Interviewer: The target is a bacterial type II toxin-antitoxin system RelE/ParE family toxin.

Target sequence: MPETRVIFFQDDRGEVPVLKWLNKLLKQDRKGYANCIARIEQLAEYGFELRRPAADFLRDGIYELRAKHIRVQYRILYFFHGQNVVILAHAIIKEDNQVPEREIDLALTYKNLFILNSEVHTYIESEEETDEEN

Starting minibinder sequence: MTLEEAQAKLVILTAEAAAALKSNYRDIDKAQDELYLFEDDVEEALEQSRKENGTAQDADFQQILKVIEDLMTQLVERRAELLAASQ

Backbone model:
């Protein structure tokens, strides 16, 4: 049973960046997708206690969740809302030794939007949604 | 880390992964973390070997990386089975 609720950030246009990124990854690299899902499930289990190598702090309340497959490294940037809620904000394929500052800034922008109006920026899953978005 | 040291550690981690596949969710997570870190060590060893030996050891290091990938795939799949069974 997960002890931490994991929520996808939803932007002003109704797009869900991390979910869209994961759906794309599923089509291109099923094993990479599975590794990312396993890490998300660990984040739900362990919450703020999740640490290296699975997760690390970046800055300004933004954390990175770490996954990889073969030589491709994935990062899902997230932040906490209270002690028991995590918001998945932005996901990337890491190409350098560090997560680029622009990617952290984007996650921070999403964090700030979420703080201002969390209900608008909380994705609520629909049972019929995945087939209709393409 | 030398090729010989990497090969010896792979034997150990393979045994630990096999045990984790027969065990609980937390043992699987621990085995995944160990393999994740070991994969980084192997990639660094491969790069160092290329500086010192050219490509002479590439095939052997690549085989280690392939085994790590296969073990991690099994652990991820088993983890998913355990979660599905616990609902």
């Amino acid at each position: 049973m997960p002890e931490t609720r994991v929520i996808f950030f939803q932007d002003d246009r109704g797009e869900v960046p991390v979910l869209k990124w994961l759906n794309k990854l599923l089509k291109q690299d099923r094993k990479g997708y599975a590794n990312c899902i396993a890490r998300i499930e660990q984040l739900a289990e362990y919450g703020f206690e999740l640490r290296r190598p699975a997760a690390d702090f970046l800055r300004d309340g933004i954390y990175e969740l770490r996954a990889k497959h073969i030589r491709v490294q994935y990062r899902i940037l997230y932040f906490f809302h209270g002690q028991n809620v995590v918001i998945l904000a932005h996901a990337i394929i890491k190409e350098d030794n560090q997560v680029p500052e622009r990617e952290i800034d984007l996650a921070l922008t999403y964090k700030n939007l979420f703080i201002l109006n969390s209900e608008v920026h909380t994705y609520i899953e629909s049972e019929e949604e995945t087939d209709e978005e393409n | 880390m030398t090729l010989e040291e990497a090969q010896a550690k792979l034997v150990i981690l393979t045994a630990e992964a096999a045990a984790a596949l027969k065990s609980n969710y937390r043992d699987i997570d621990k085995a995944q973390d160990e393999l994740y870190l070991f994969e980084d060590d192997v990639e660094e060893a491969l790069e160092q070997s290329r500086k010192e030996n050219g490509t002479a050891q590439d095939a052997d290091f690549q085989q280690i990386l392939k085994v790590i990938e296969d073990l991690m795939t099994q652990l991820v799949e088993r983890r998913a089975e355990l979660l599905a069974a616990s609902q």

Designer: Every structure and binding effect here is computed, not measured.

Interviewer: Does the binder gain or lose affinity with Val76Tyr?

Designer: It is predicted to lose affinity. Neither the starting design nor this variant, altered in helix 3, settles into a reliable position on the target, so contacts can't explain the loss. Val76 stays.

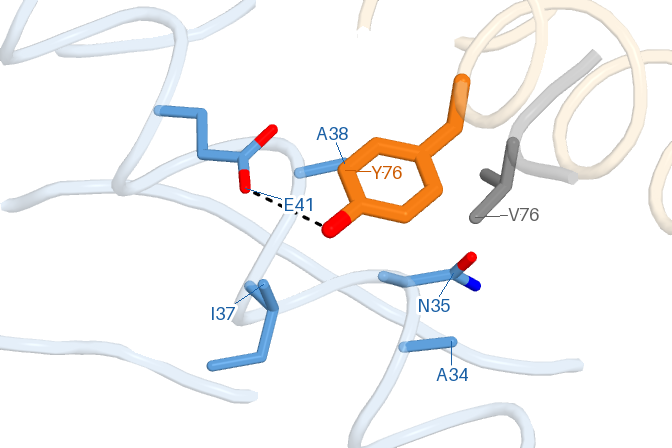
Val76Tyr near target Ala34, Ala38 and Glu41, with the old side chain gray, the new one orange and target residues blue. Each close-up shows one of several predicted models, with close polar atoms joined by dashes; the discussion ignores those that don't recur across predictions.

Interviewer: Would you keep Leu83Lys or drop it?

Designer: Keep it; predicted binding improves. Where the leucine version had no dependable placement, this helix 3 lysine forms salt bridges with target Glu3 and Glu45. A positive charge probably suits that acidic patch. This becomes the incumbent, the design to beat.

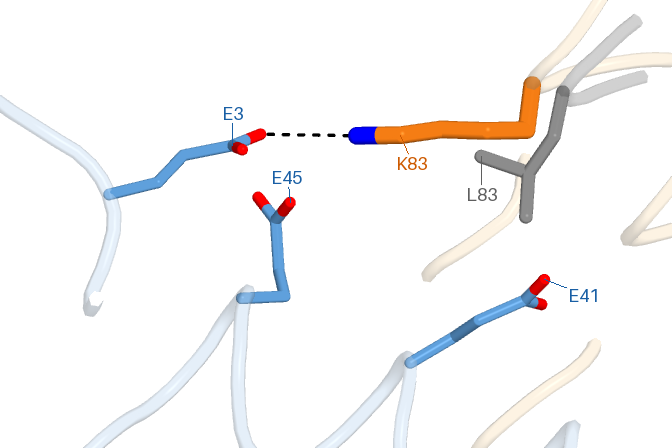
Leu83Lys with target Glu3, Glu41 and Glu45.

Interviewer: Would Asp70His outcompete the incumbent?

Designer: No, it is predicted to lose badly. Binder Asp70, in helix 3, has no lasting contact with the target, yet histidine there leaves the binding arrangement uncertain. The contacts don't say why.

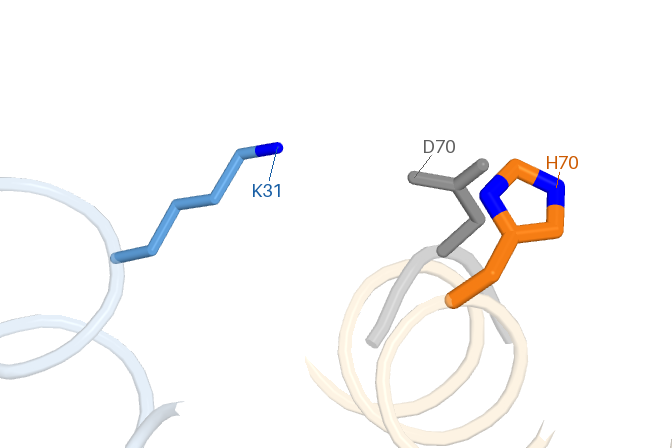
Asp70His with target Lys31.

Interviewer: I'm tempted to drop Asp29Phe. Would I miss a better binder?

Designer: No, drop it; predicted binding declines sharply. Binder Asp29, in helix 2, nestles against target Gln42 and Tyr46 and hydrogen-bonds to both. A phenyl ring can't make those bonds, which may be why the variant has no clear docking position.

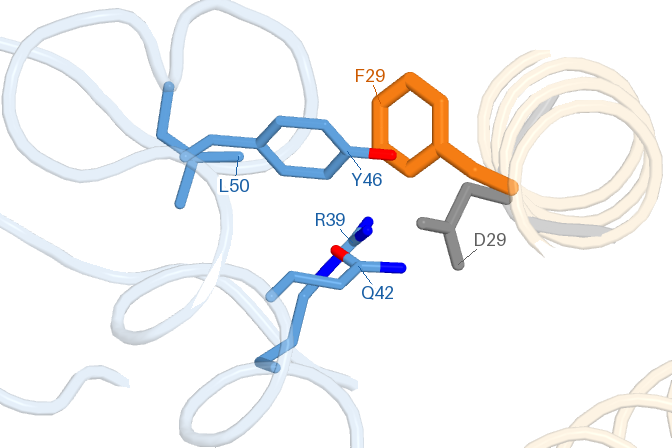
Asp29Phe, overlaid on the earlier design's pose, with target Arg39, Gln42 and Tyr46.

Interviewer: Might Tyr36Trp make this a weaker binder?

Designer: Yes, much weaker in the prediction. Binder Tyr36, in helix 2, lies against target Pro53, Arg66, Ala67 and Lys68, with a backbone hydrogen bond to Lys68. With tryptophan, this design has no trustworthy placement, leaving the cause open.

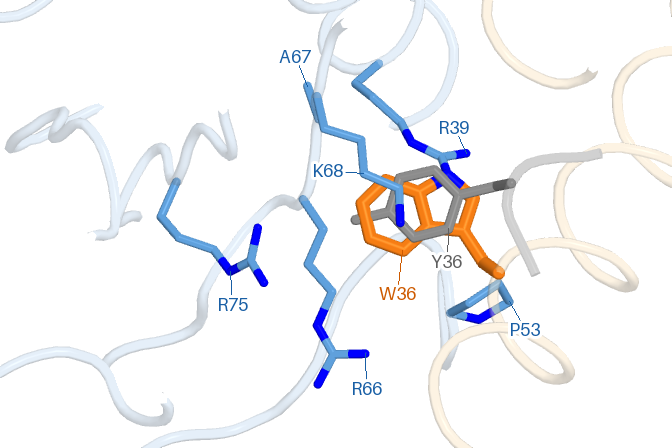
Tyr36Trp with target Pro53, Arg66, Ala67 and Lys68.

Interviewer: Does Asp40Arg gain or lose affinity?

Designer: It loses predicted affinity. Binder Asp40, in helix 2, forms a salt bridge with target Lys68. Arginine would put positive charge against positive charge, a likely reason the docking becomes uncertain.

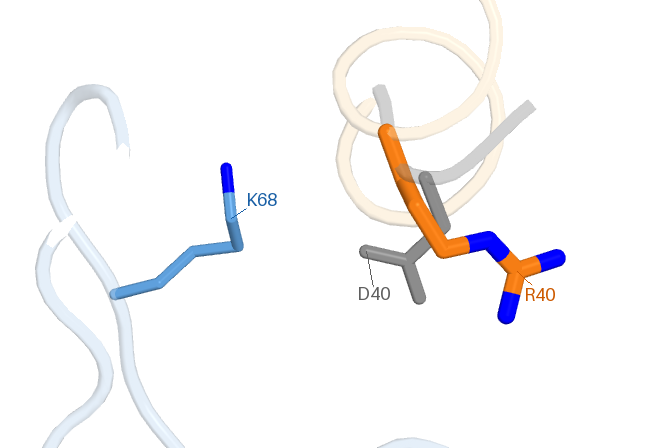
Asp40Arg with target Lys68.

Interviewer: Keep or drop Tyr36Phe?

Designer: Keep it; predicted binding improves greatly. The binder's phenylalanine retains the contacts with target Pro53, Arg66, Ala67 and Lys68, including the backbone hydrogen bond, and adds Arg39. Only a hydroxyl is removed, so a plain ring may sit better against proline, alanine and the greasy stems of those basic residues. It joins Lys83 in the incumbent.

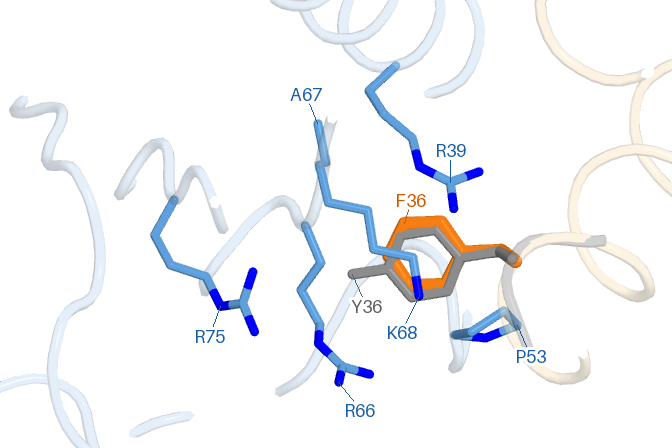
Tyr36Phe with target Arg39, Pro53, Arg66, Ala67 and Lys68.

Interviewer: Would Tyr25Arg outcompete that design?

Designer: Yes, by a wide predicted margin. In helix 2, the tyrosine's hydrogen bond and packing with target Glu45 give way to a salt bridge, plausibly a better match for that acid. Elsewhere, binder Glu43 pairs with target Arg71 and binder Thr73 meets target Lys31, although binder Asp29 now sits near the like charge of Glu45. Arg25 is carried forward.

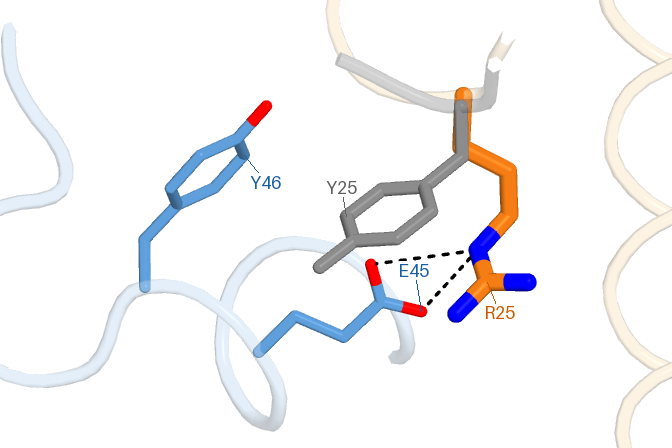
Tyr25Arg with target Glu45 and Tyr46.

Interviewer: If I skip Glu69Asp, do I miss a better binder?

Designer: No, it is expected to bind about the same. Binder Glu69, in helix 3, only grazes target His69 and Ile70. Aspartate gains a salt bridge to target Lys31 and a hydrogen bond to His69, and binder Thr73 hydrogen-bonds to Lys31 too. These extra bonds bring no evident benefit, so Glu69 stays.

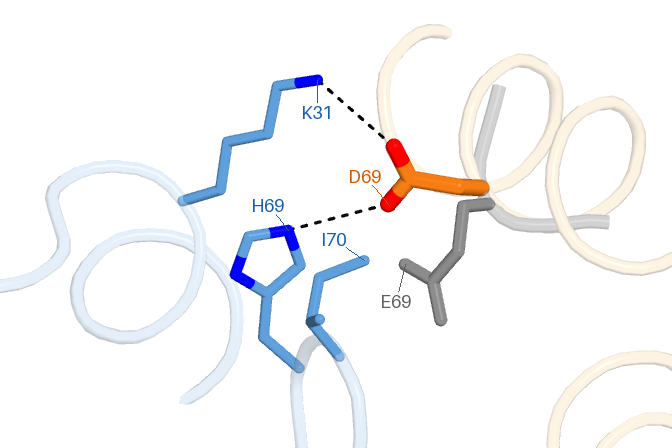
Glu69Asp with target Lys31, His69 and Ile70.

Interviewer: Could you tell me whether Glu47Ala weakens binding?

Designer: It is predicted to be about equivalent. Neither side chain at this helix 2 position holds a contact with the target. Binder Glu43 and Thr73 lose their links to target Arg71 and Lys31, suggesting those links matter little. The incumbent is unchanged.

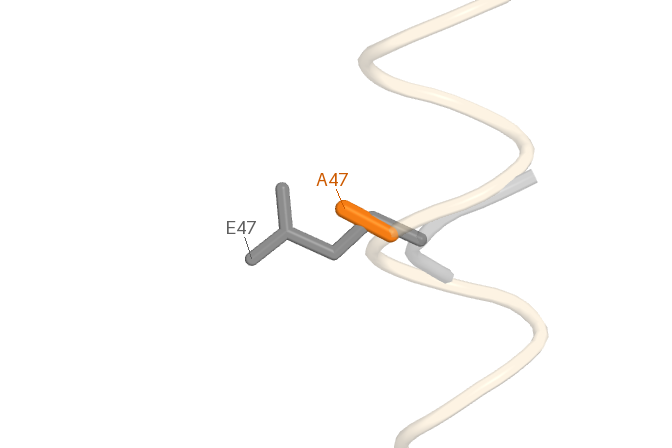
Glu47Ala, with no target residue near enough to draw.

Interviewer: Is affinity gained or lost with Phe36Pro?

Designer: Predicted affinity falls steeply. The binder gives up the ring resting on target Pro53 and Arg66 through Lys68, and no reliable arrangement remains. Proline also lacks a backbone NH and tends to kink helices, so it may distort helix 2 as well.

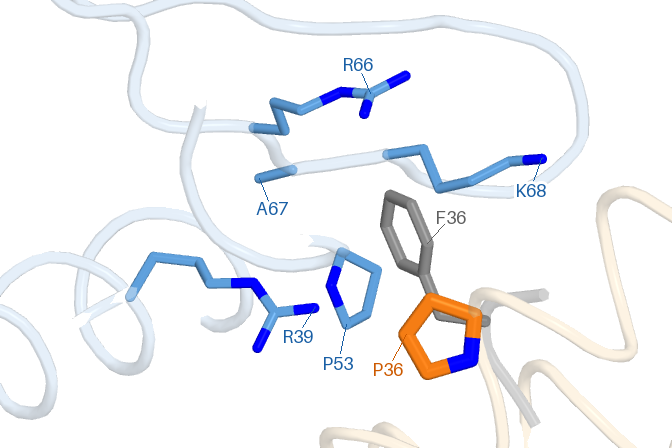
Phe36Pro with target Arg39, Pro53, Arg66, Ala67 and Lys68.

Interviewer: Would you keep Asp40Met?

Designer: Drop it; predicted binding suffers badly. Methionine touches target Lys68 but can't form the salt bridge. Binder Glu43 switches from target Arg71 to Lys68, while binder Phe36 loses its backbone bond to that lysine and binder Glu39 stops resting against it. Together with Asp40Arg, this suggests the position needs its negative charge.

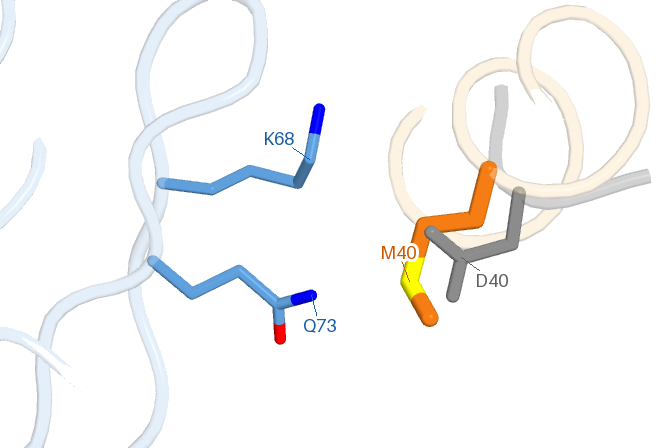
Asp40Met with target Lys68 and Gln73.

Interviewer: Would Gln32Tyr + Leu37Asn outcompete the incumbent?

Designer: Yes, the prediction says it would. Both lie in helix 2. Binder position 32 trades a hydrogen bond with target Gln42 for packing against target Arg39, and aromatic rings often pair well with arginine. Asn37 touches target Pro53, as leucine did. Binder Phe36 and Thr73 lose contact with target Arg66 and Lys31, respectively. Neither replacement is tested alone, so neither can claim the gain, and both go forward.

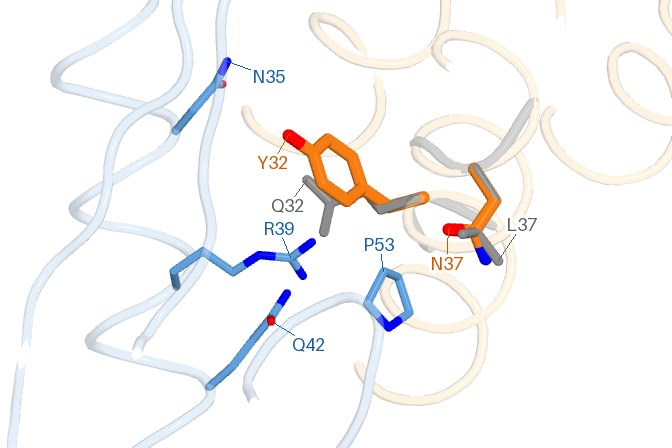
Gln32Tyr + Leu37Asn with target Arg39, Gln42 and Pro53.

Interviewer: I'm inclined to leave out Arg25Ile. Would I be passing up an improvement?

Designer: No, predicted binding declines. Isoleucine merely brushes target Glu45 and Tyr46, and the salt bridge to Glu45 is gone. Binder Thr73 regains target Lys31, but that doesn't compensate. Arginine has now beaten both tyrosine and isoleucine, which points to its charge.

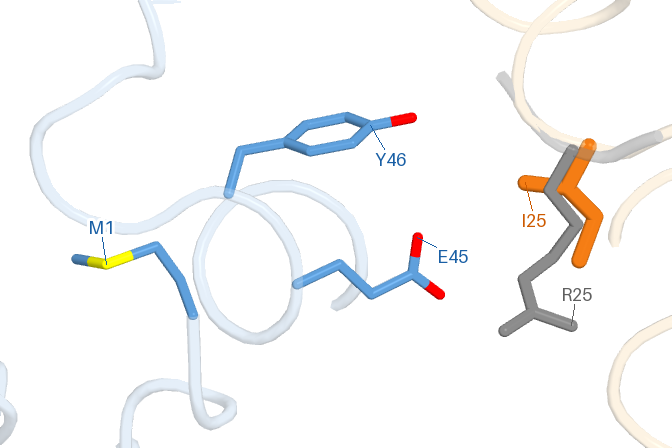
Arg25Ile with target Glu45 and Tyr46.

Interviewer: Does Glu39Asn make for a weaker binder?

Designer: Not weaker, just comparable in the prediction. This helix 2 residue still leans on target Lys68 but loses its salt bridge. Meanwhile, binder Tyr32 hydrogen-bonds to target Asn35, binder Phe36 regains target Arg66, and binder Glu69 leaves target Ile70 to pair with Lys31. Either these shifts compensate or the charge matters less here than at Asp40. Glu39 stays.

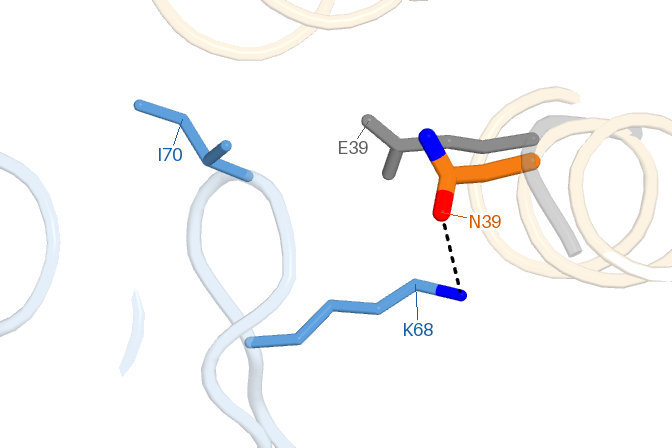
Glu39Asn with target Lys68 and Ile70.

Interviewer: Does Phe36Trp gain or lose affinity?

Designer: Neither; predicted affinity is roughly conserved. The larger ring keeps target Pro53, Ala67 and Lys68 and adds Arg39 and Arg66, while the backbone hydrogen bond disappears. Tryptophan fared badly in an earlier design, so its effect seems to depend on the rest of the binder, and size alone can't explain that loss. Phe36 remains.

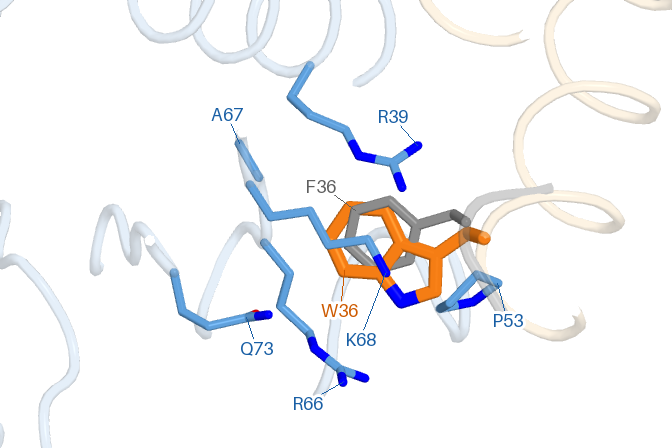
Phe36Trp with target Arg39, Pro53, Arg66, Ala67 and Lys68.

Interviewer: Keep or drop Asp29Glu + Arg50Lys?

Designer: Drop it; predicted binding suffers greatly. Binder Glu29 still touches target Gln42 and Tyr46 and stays near Glu45, but it hydrogen-bonds only to Tyr46, losing the bond to Gln42. Binder position 50, also in helix 2, has no lasting target contact either way, and binder Phe36 picks up target Arg66. The longer acid is the likelier cause, though the paired replacements leave that unproven.

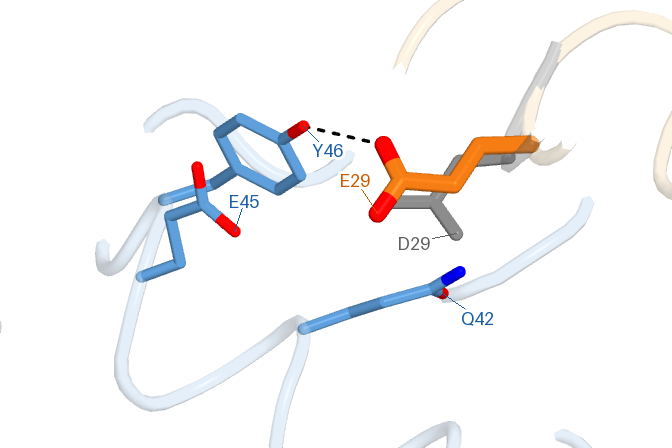
Asp29Glu with target Gln42, Glu45 and Tyr46.

Interviewer: Would Glu43Ala outcompete the incumbent?

Designer: Plausibly not; they look evenly matched in the prediction. Binder Glu43, in helix 2, by now only skims target Arg71, and alanine makes no lasting contact, so there seems little to lose. The incumbent stands.

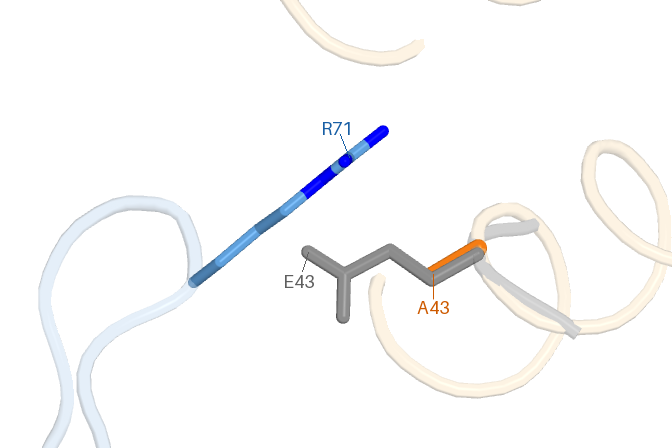
Glu43Ala with target Arg71.

Interviewer: Which design comes out best overall?

Designer: The one carrying Tyr25Arg + Gln32Tyr + Tyr36Phe + Leu37Asn + Leu83Lys. It is predicted to bind far better than the start, and its interface is modelled with confidence.

Final sequence: MTLEEAQAKLVILTAEAAAALKSNRRDIDKAYDELFNFEDDVEEALEQSRKENGTAQDADFQQILKVIEDLMTQLVERRAELKAASQ

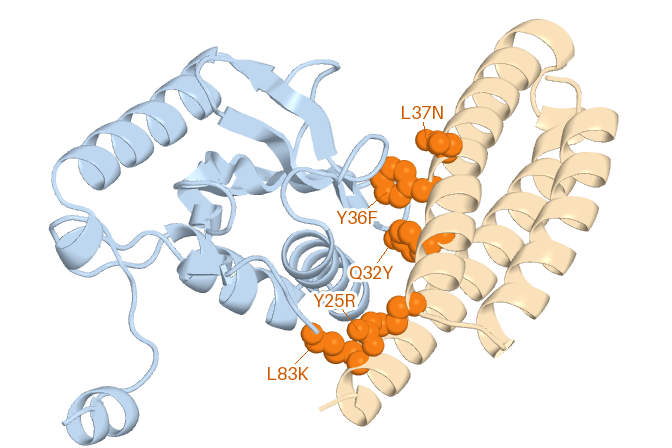
The whole final complex, with the target pale blue, the binder pale orange and side chains that differ from the start as orange spheres.

Interviewer: What does this target want from a binder?

Designer: The predictions favor an interface carried mainly by helix 2, with an aromatic ring at binder position 36 against target Pro53, Ala67 and Lys68. Phenylalanine is the safest choice, and tryptophan matches it only in the later design. Nearby, they favor Tyr32 and Asn37 as a pair, against target Arg39 and Pro53.

They also favor complementary charges. Binder Arg25 and Lys83 meet target Glu45, as does binder Arg79, which also reaches Glu41. Binder Asp40 meets target Lys68, and binder Asp33 meets target Arg39, though positions 33 and 79 are never varied. At binder position 29, the short aspartate seems well suited to hydrogen-bonding with both Gln42 and Tyr46 of the target.

Binder positions 39, 43, 47 and 69 tolerate the replacements tried, without gain. The predictions argue against proline at 36, arginine or methionine at 40, isoleucine at 25, and phenylalanine at 29 or glutamate there combined with Lys50. They also disfavor histidine at 70 and, in the starting design, tyrosine at 76, for reasons the contacts don't reveal.